Target, the cell division protein ZapA from Nitrosomonas: MSSEKSITVKILGCEFSMSCTKEEREGLLYAVSYLDQKIQHIKNEGKIVGNEQIAIVAALQIAHELLTLRSVESFDMSEFKRRIKIIESKLDELLPRKES

Starting design, a 93-residue minibinder: SPIAQRIRSLANLINITQETIEIVERIIRKLEEYLRELGEEERRMRRLTRRMIRFFRALKRGLQIIKAILESNKAKVEALKAFLERMLGIDLN

The two are predicted to dock like this:
């Protein structure tokens, strides 16, 4: 059985106390750091004013990232295209030429 | 913004995928021309060429599916961006 302890984290200048196990602590602190990075980026762009609006935009950006996880976008299409071009070039070398 | 960057990244991937499809199409056409020029006595080469054509046609179909998925993802992200801009009264470009 894991003991639960309270930890305090700071987000947008506000302190939050959360219970977590020792096993959960590292993951929770990583998530707080990740959220804080999103918030700081939004603030530094200067397009959004107000902590509630900043928090909403950060949450929706994270939701967008979650909705696109495991997409086909991780496939390296640029490298694949490069390899296909090499195959075409080798084919051009091997096939007989007709009035080109 | 990160959303706008995602949209641009998806657009770039769609374009690269389309360019790859066009290269594969050229390969298929070259193999089809070669097959038409082979005589019936060249049975081994004809068999190989037909197998290559089938392979590249299957690859083209796979790439078209990938492109359609990327286009669908881009449309979803564009819709999310438009929703956020409307709800929050902001420019996320």
């Amino acid at each position: 059985m894991s003991s639960e302890k309270s930890i305090t984290v700071k987000i947008l200048g506000c302190e939050f106390s959360m219970s977590c196990t020792k096993e959960e602590r590292e993951g929770l602190l990583y998530a707080v750091s990740y959220l804080d990075q999103k918030i700081q980026h939004i603030k530094n762009e200067g397009k959004i004013v107000g902590n509630e609006q900043i928090a909403i935009v950060a949450a929706l950006q994270i939701a967008h990232e979650l909705l696109t996880l495991r997409s086909v976008e991780s496939f390296d299409m640029s490298e694949f295209k490069r390899r296909i071009k090499i195959i075409e070039s080798k084919l051009d070398e091997l096939l007989p030429r007709k009035e080109s | 913004s990160p959303i706008a960057q995602r949209i641009r990244s998806l657009a770039n991937l769609i374009n690269i995928t389309q360019e790859t499809i066009e290269i594969v199409e050229r390969i298929i056409r070259k193999l089809e021309e070669y097959l038409r020029e082979l005589g019936e006595e060249e049975r081994r080469m004809r068999r190989l060429t037909r197998r290559m054509i089938r392979f590249f046609r299957a690859l083209k179909r796979g790439l078209q599916i990938i492109k359609a998925i990327l286009e669908s993802n881009k449309a979803k992200v564009e819709a999310l961006k438009a929703f956020l801009e409307r709800m929050l009264g902001i420019d996320l470009n």

The starting site lay mainly between target Val72 and Lys98. Both binder helices covered its hydrophobic surface around Met77 and Phe80, and the first formed salt bridges to target Glu73, Lys81, Glu88 and Asp92. All structures and outcomes here were predicted computationally, and none was measured. Each round edited the working design, the best binder so far, and was judged against it.

## Round 1

With tyrosine 34 to histidine, asparagine 73 to histidine and leucine 80 to phenylalanine, the complex was predicted to be about as stable as before. Binder His34 still lay against target Leu95 and Pro96, but His73 lost the hydrogen bond to target Glu73, Phe80 left target His64, and the pose shifted. The contacts did not explain this tolerance. The working design was unchanged.

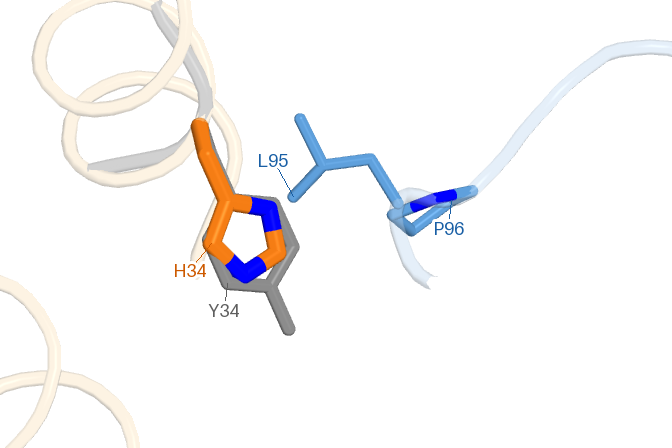
Tyrosine 34 to histidine near target Leu95 and Pro96, overlaid on the new pose, with the old side chain gray, the new orange and target residues blue. Throughout, dashed lines are the polar contacts of just the one model drawn; the text counts only contacts that most of the models share.

## Round 2

The edits phenylalanine 83 to leucine and methionine 87 to leucine strengthened predicted binding. Neither original residue had held a steady contact. Leu83 now packed against target Leu35, and Leu87 grazed target Phe16 and Leu35, suggesting that leucines fitted the end of the second helix to this hydrophobic patch. Both were carried forward.

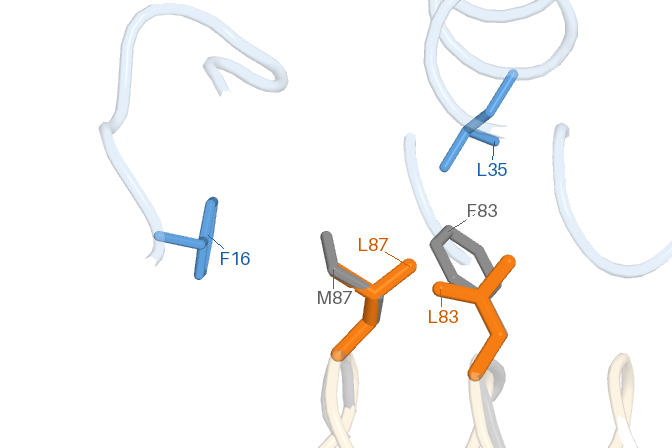
Phenylalanine 83 to leucine and methionine 87 to leucine, overlaid on the new pose, with target Phe16 and Leu35.

## Round 3

Introduced together, leucine 10 to serine and glutamate 19 to tyrosine severely compromised predicted affinity. Leu10 had rested on target Glu73, and Glu19 had formed a salt bridge with target Lys81. The variant could not be placed reliably, so lost packing and charge pairing remained only possible causes. The edits were discarded.

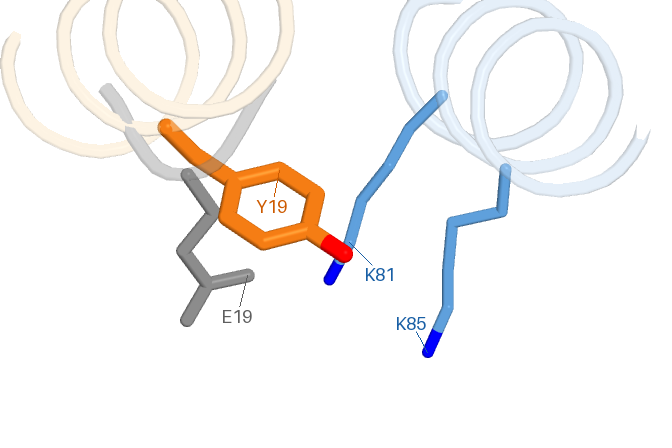
Glutamate 19 to tyrosine, laid onto the earlier pose, with target Lys81 and Lys85.

## Round 4

Once the binder acquired isoleucine 16 to threonine, glutamate 33 to aspartate and glutamate 78 to methionine, the modelled complex was about equally stable. Thr16, branched like isoleucine, preserved the packing against target Met77 and Lys81. Asp33 gave up only a marginal contact with target Lys98, and position 78 stayed unengaged. None was kept.

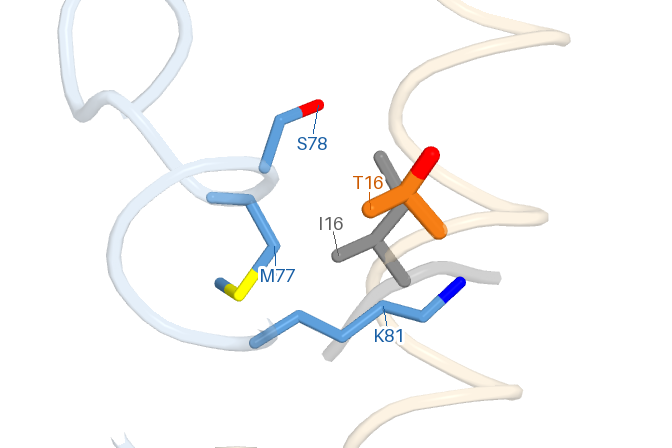
Isoleucine 16 to threonine, with target Met77, Ser78 and Lys81.

## Round 5

The edits isoleucine 27 to threonine and leucine 70 to isoleucine greatly weakened predicted binding. Ile27 had packed against target Glu88, which Thr27 scarcely reached. Ile70 held target Val72 but lost Glu73, and the pose moved. Reduced bulk on one helix or altered branching on the other may have loosened the fit. Both were dropped.

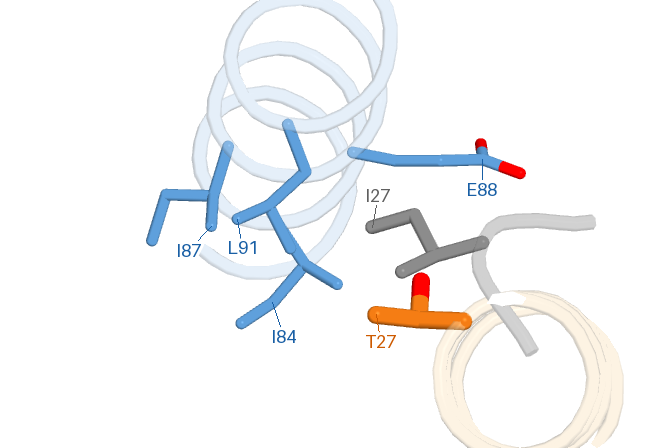
Isoleucine 27 to threonine, with target Ile84, Ile87, Glu88 and Leu91.

## Round 6

Introduced together, isoleucine 16 to threonine, glutamate 78 to methionine and alanine 82 to isoleucine improved computed affinity. Position 16 kept its partners, while two previously unengaged positions joined the interface: Met78 against target Gly27, Leu28 and Ala31, and Ile82 against target Met18 and Leu35. Binder Ala75 also settled onto target Tyr30 and Ala31. Because Met78 had found no partner in round 4, Ile82 probably helped seat this stretch. All three were carried forward.

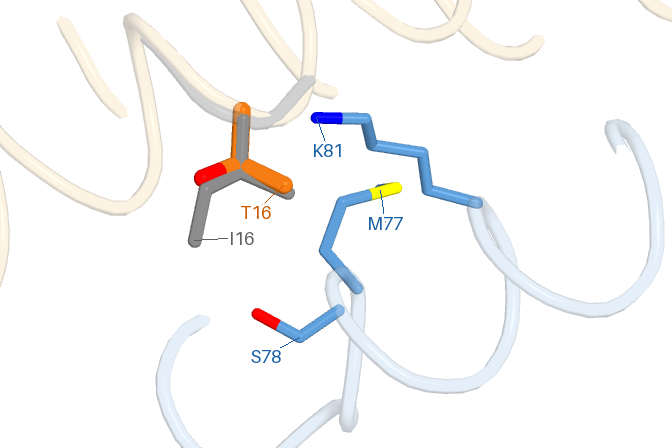
Isoleucine 16 to threonine, overlaid on the new pose, with target Met77, Ser78 and Lys81.

## Round 7

With serine 72 to leucine and arginine 86 to methionine, the complex was predicted to be more stable. Arg86 had lain on target Phe16 and Met18 and hydrogen-bonded to the Ser17 backbone. Met86 instead met target Ile11 and Phe16, a nonpolar surface that plausibly preferred an uncharged partner. Leu72, like serine, only skimmed the target. The edits were not tested separately, and both were kept.

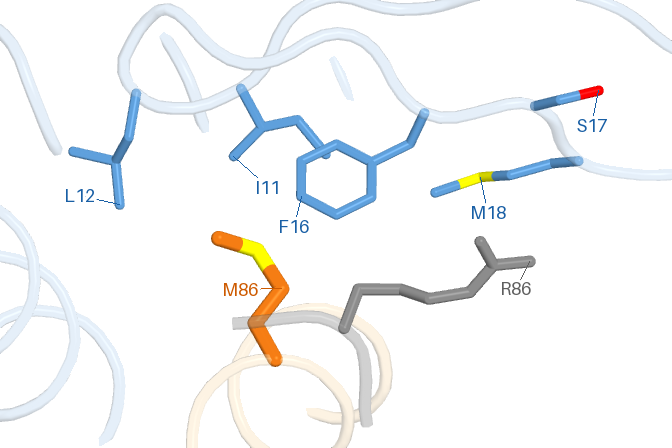
Arginine 86 to methionine, with target Ile11, Phe16, Ser17 and Met18.

## Round 8

The edits leucine 70 to asparagine and isoleucine 82 to histidine sharply weakened modelled binding. Asn70 let go of target Val72 and Glu73, and binder Leu10, Leu13 and Ile69 lost their packing there too. His82 kept target Met18 but exchanged Leu35 for Leu28. Either polar replacement could have disrupted a hydrophobic anchor, and neither was retained.

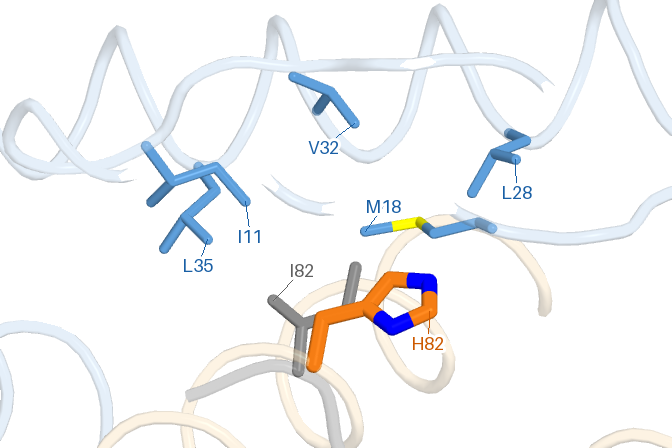
Isoleucine 82 to histidine, with target Met18, Leu28 and Leu35.

## Round 9

Introduced together, glutamate 71 to methionine and methionine 86 to phenylalanine roughly conserved predicted affinity. Position 71 still only brushed target Tyr30. Phe86 kept target Phe16 and traded Ile11 for Leu12 and Ala55, suggesting room for either hydrophobic shape. The working design was unchanged.

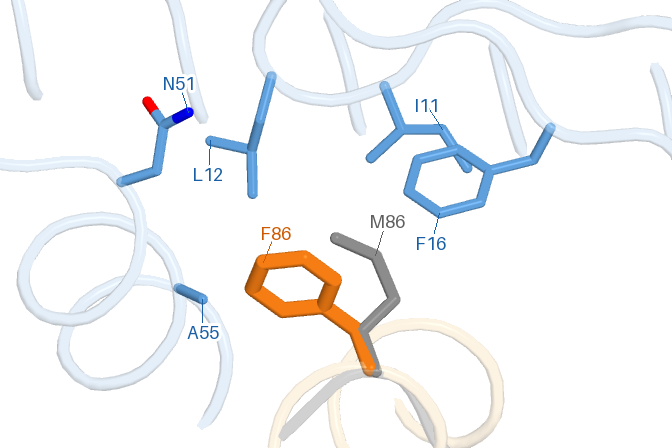
Methionine 86 to phenylalanine, with target Ile11, Leu12, Phe16 and Ala55.

## Round 10

Once the binder acquired arginine 26 to lysine, lysine 30 to asparagine and alanine 75 to arginine, the modelled complex was less stable. Lys26 still paired with target Glu88 but approached the like charge of target Lys85. Asn30 replaced salt bridges to target Glu88 and Asp92 with a hydrogen bond to Asp92, and Arg75 lost target Ala31. Poorer charge matching or added bulk may have been responsible. The edits were discarded.

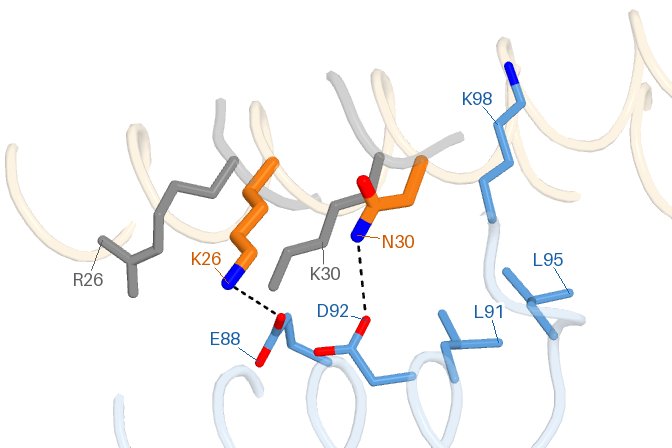
Lysine 30 to asparagine and arginine 26 to lysine, with target Glu88 and Asp92.

## Round 11

The edits leucine 13 to isoleucine and threonine 17 to serine left predicted binding essentially as it was. Leu13 had packed against target Glu73, whereas Ile13 merely grazed it and Met77. Ser17 maintained threonine's contact with target Met77. These conservative edits appeared tolerable but were not adopted.

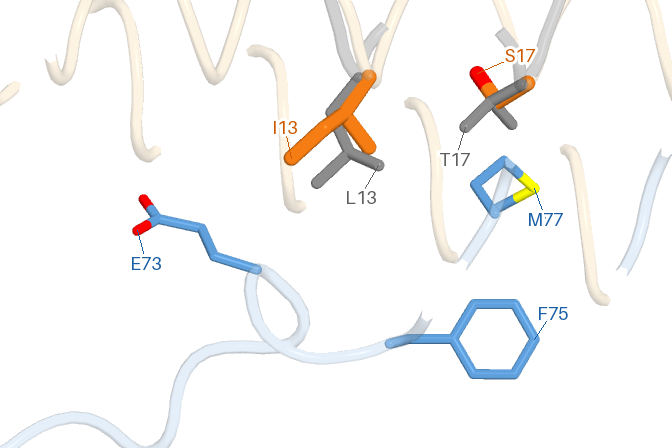
Leucine 13 to isoleucine and threonine 17 to serine, with target Glu73, Phe75 and Met77.

## Round 12

Introduced together, leucine 13 to isoleucine and leucine 83 to phenylalanine severely compromised computed affinity. Ile13 behaved as in round 11, which cast suspicion on Phe83. The ring retained leucine's partners, target Leu35, Ala55, Ala58 and Ala59, but binder Ala75 and Met78 lost target Ala31. The larger side chain may have disturbed the seating of its helix. Neither edit was kept.

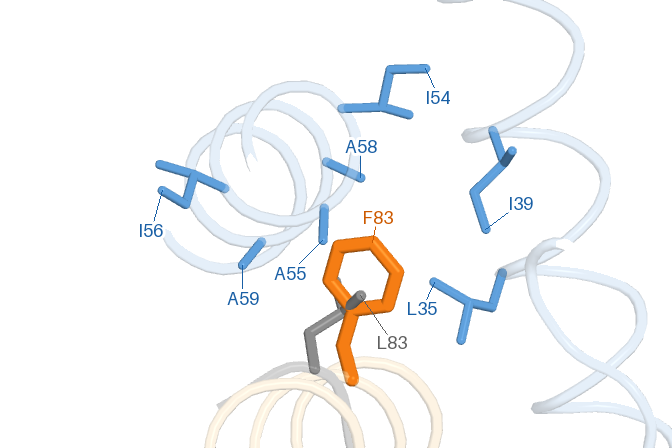
Leucine 83 to phenylalanine, with target Leu35, Ala55, Ala58 and Ala59.

## Round 13

With lysine 30 to arginine, lysine 76 to methionine and leucine 87 to tyrosine, the complex was predicted to be less stable. Arg30 abandoned target Glu88 and Asp92 for Leu95 and the similarly charged Arg97. Met76 still packed but could not form lysine's salt bridge to target Glu65. Tyr87 gained a hydrogen bond to the target Asn51 backbone while losing Ile56. Broken charge pairs plausibly outweighed the gains, and the edits were dropped.

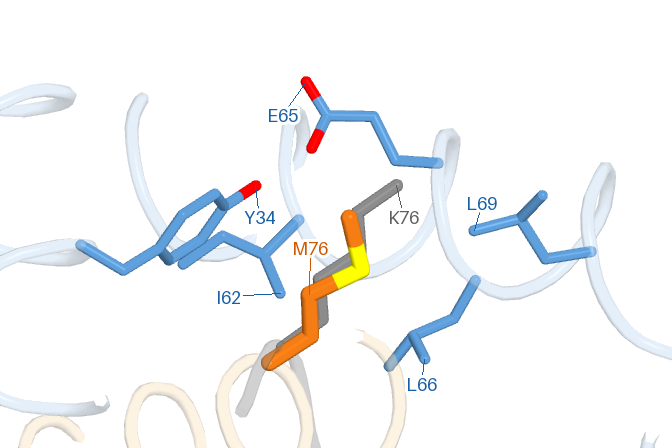
Lysine 76 to methionine, with target Tyr34, Glu65, Leu66 and Leu69.

## Round 14

The edits glutamate 33 to aspartate and phenylalanine 56 to isoleucine greatly weakened predicted binding. No dependable pose emerged, which the faint original contacts, with target Lys98 and Ile87 respectively, did not explain. Since Asp33 had been tolerated in round 4, the loss of Phe56 was the likelier cause, perhaps through the binder's own fold. Both were discarded.

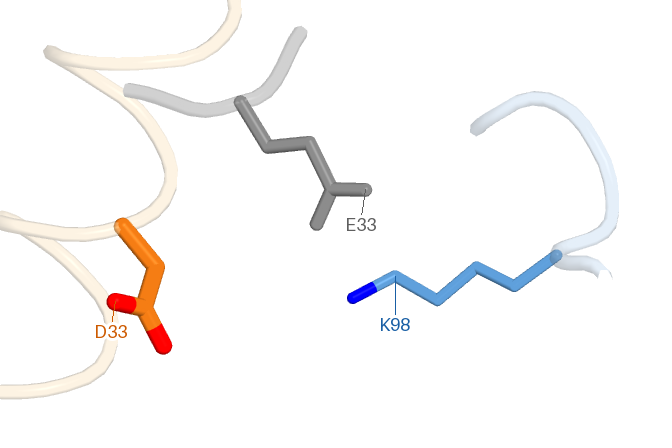
Glutamate 33 to aspartate, laid onto the earlier pose, with target Lys98.

## Round 15

Introduced together, arginine 6 to leucine and threonine 17 to isoleucine gave a far lower modelled affinity. Leu6 forfeited the salt bridge to target Glu73, from which binder Leu10 and Leu13 also withdrew. Ile17 stayed on target Met77, but binder Leu63 lost that contact. The missing charge or crowding around Met77 could have accounted for this. Neither edit was retained.

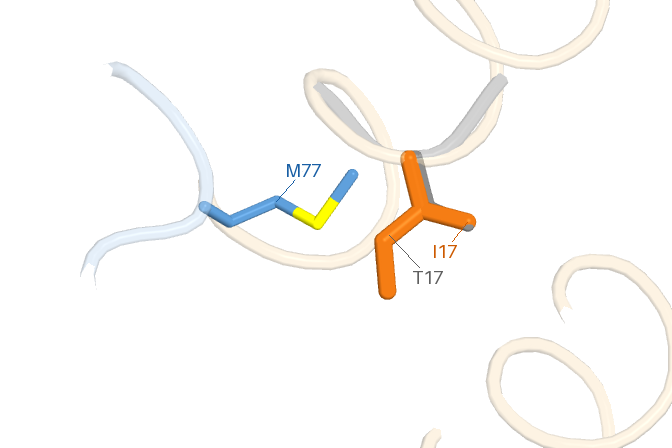
Threonine 17 to isoleucine, with target Met77.

## Round 16

Once the binder acquired methionine 78 to glutamate, isoleucine 82 to alanine and methionine 86 to arginine, the predicted complex was far less stable. Restored to their starting residues, all three positions disengaged from the target patch that included Phe16, Met18, Leu28 and Leu35, and the pose shifted. This supported a joint role for their hydrophobic side chains. The reversions were rejected.

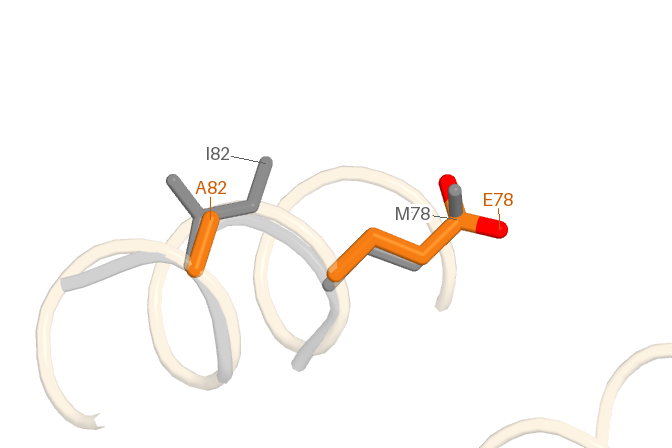
Isoleucine 82 to alanine and methionine 78 to glutamate, overlaid on the new pose.

## Round 17

The edits leucine 31 to valine, leucine 70 to lysine and alanine 75 to serine sharply weakened computed binding. The shorter Val31 hardly reached target Leu91, Lys70 lost target Val72 and only skimmed Glu73, and Ser75 lost target Tyr30. As in round 8, binder Leu10 and Leu13 left target Glu73, implicating position 70 without isolating it. None was kept.

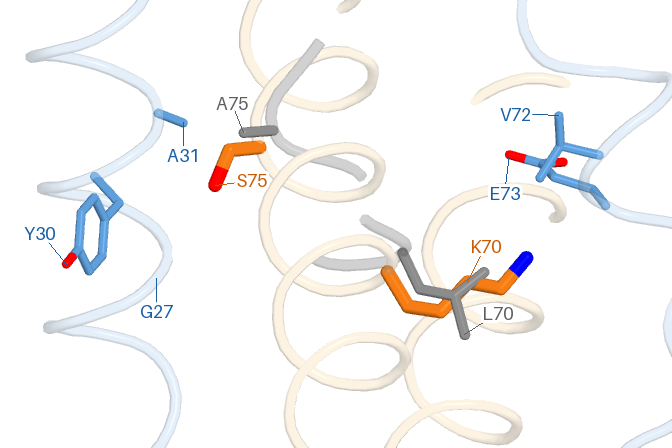
Alanine 75 to serine and leucine 70 to lysine, with target Tyr30, Ala31, Val72 and Glu73.

## Final design

The best design, reached in round 7, combined the edits of rounds 2, 6 and 7. Its interface was modelled with confidence, and it was predicted to bind far better than the start.

Final sequence: SPIAQRIRSLANLINTTQETIEIVERIIRKLEEYLRELGEEERRMRRLTRRMIRFFRALKRGLQIIKAILELNKAKVMALKILLEMLLGIDLN

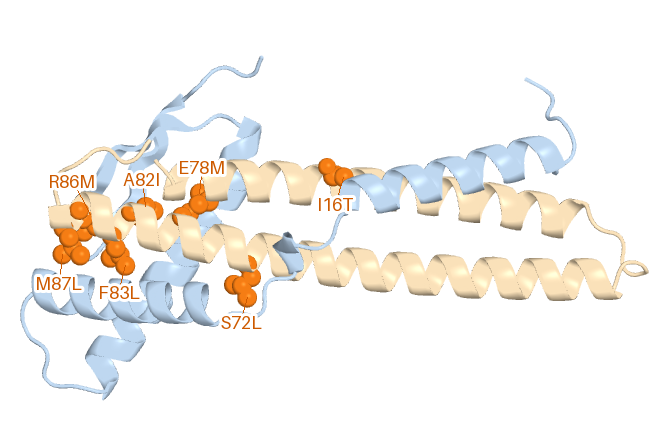
The final complex, with the target pale blue, the binder pale orange and side chains that differ from the start as orange spheres.

The predictions favored a hydrophobic face on the binder's second helix, covering the target patch around Phe16, Met18, Ala31, Leu35 and Ala55. It comprised methionine at 78, isoleucine at 82, leucine at 83 and 87, and methionine or phenylalanine at 86, with a small alanine at 75. They also favored keeping binder Leu70 against target Val72, Ile27 and Leu31 along target Glu88 and Leu91, and binder Phe56. The target's acidic residues were best met by positive charges: binder Arg6 for Glu73, Arg26 and Lys30 for Glu88 and Asp92, and Lys76 for Glu65.

Binder positions 13, 16 and 17 tolerated modest edits that added no bulk. The predictions disfavored variants that broke those salt bridges or the one from binder Glu19 to target Lys81, replaced Leu70, put phenylalanine at 83, or made the hydrophobic face polar, although each preference was inferred from edits made in combination.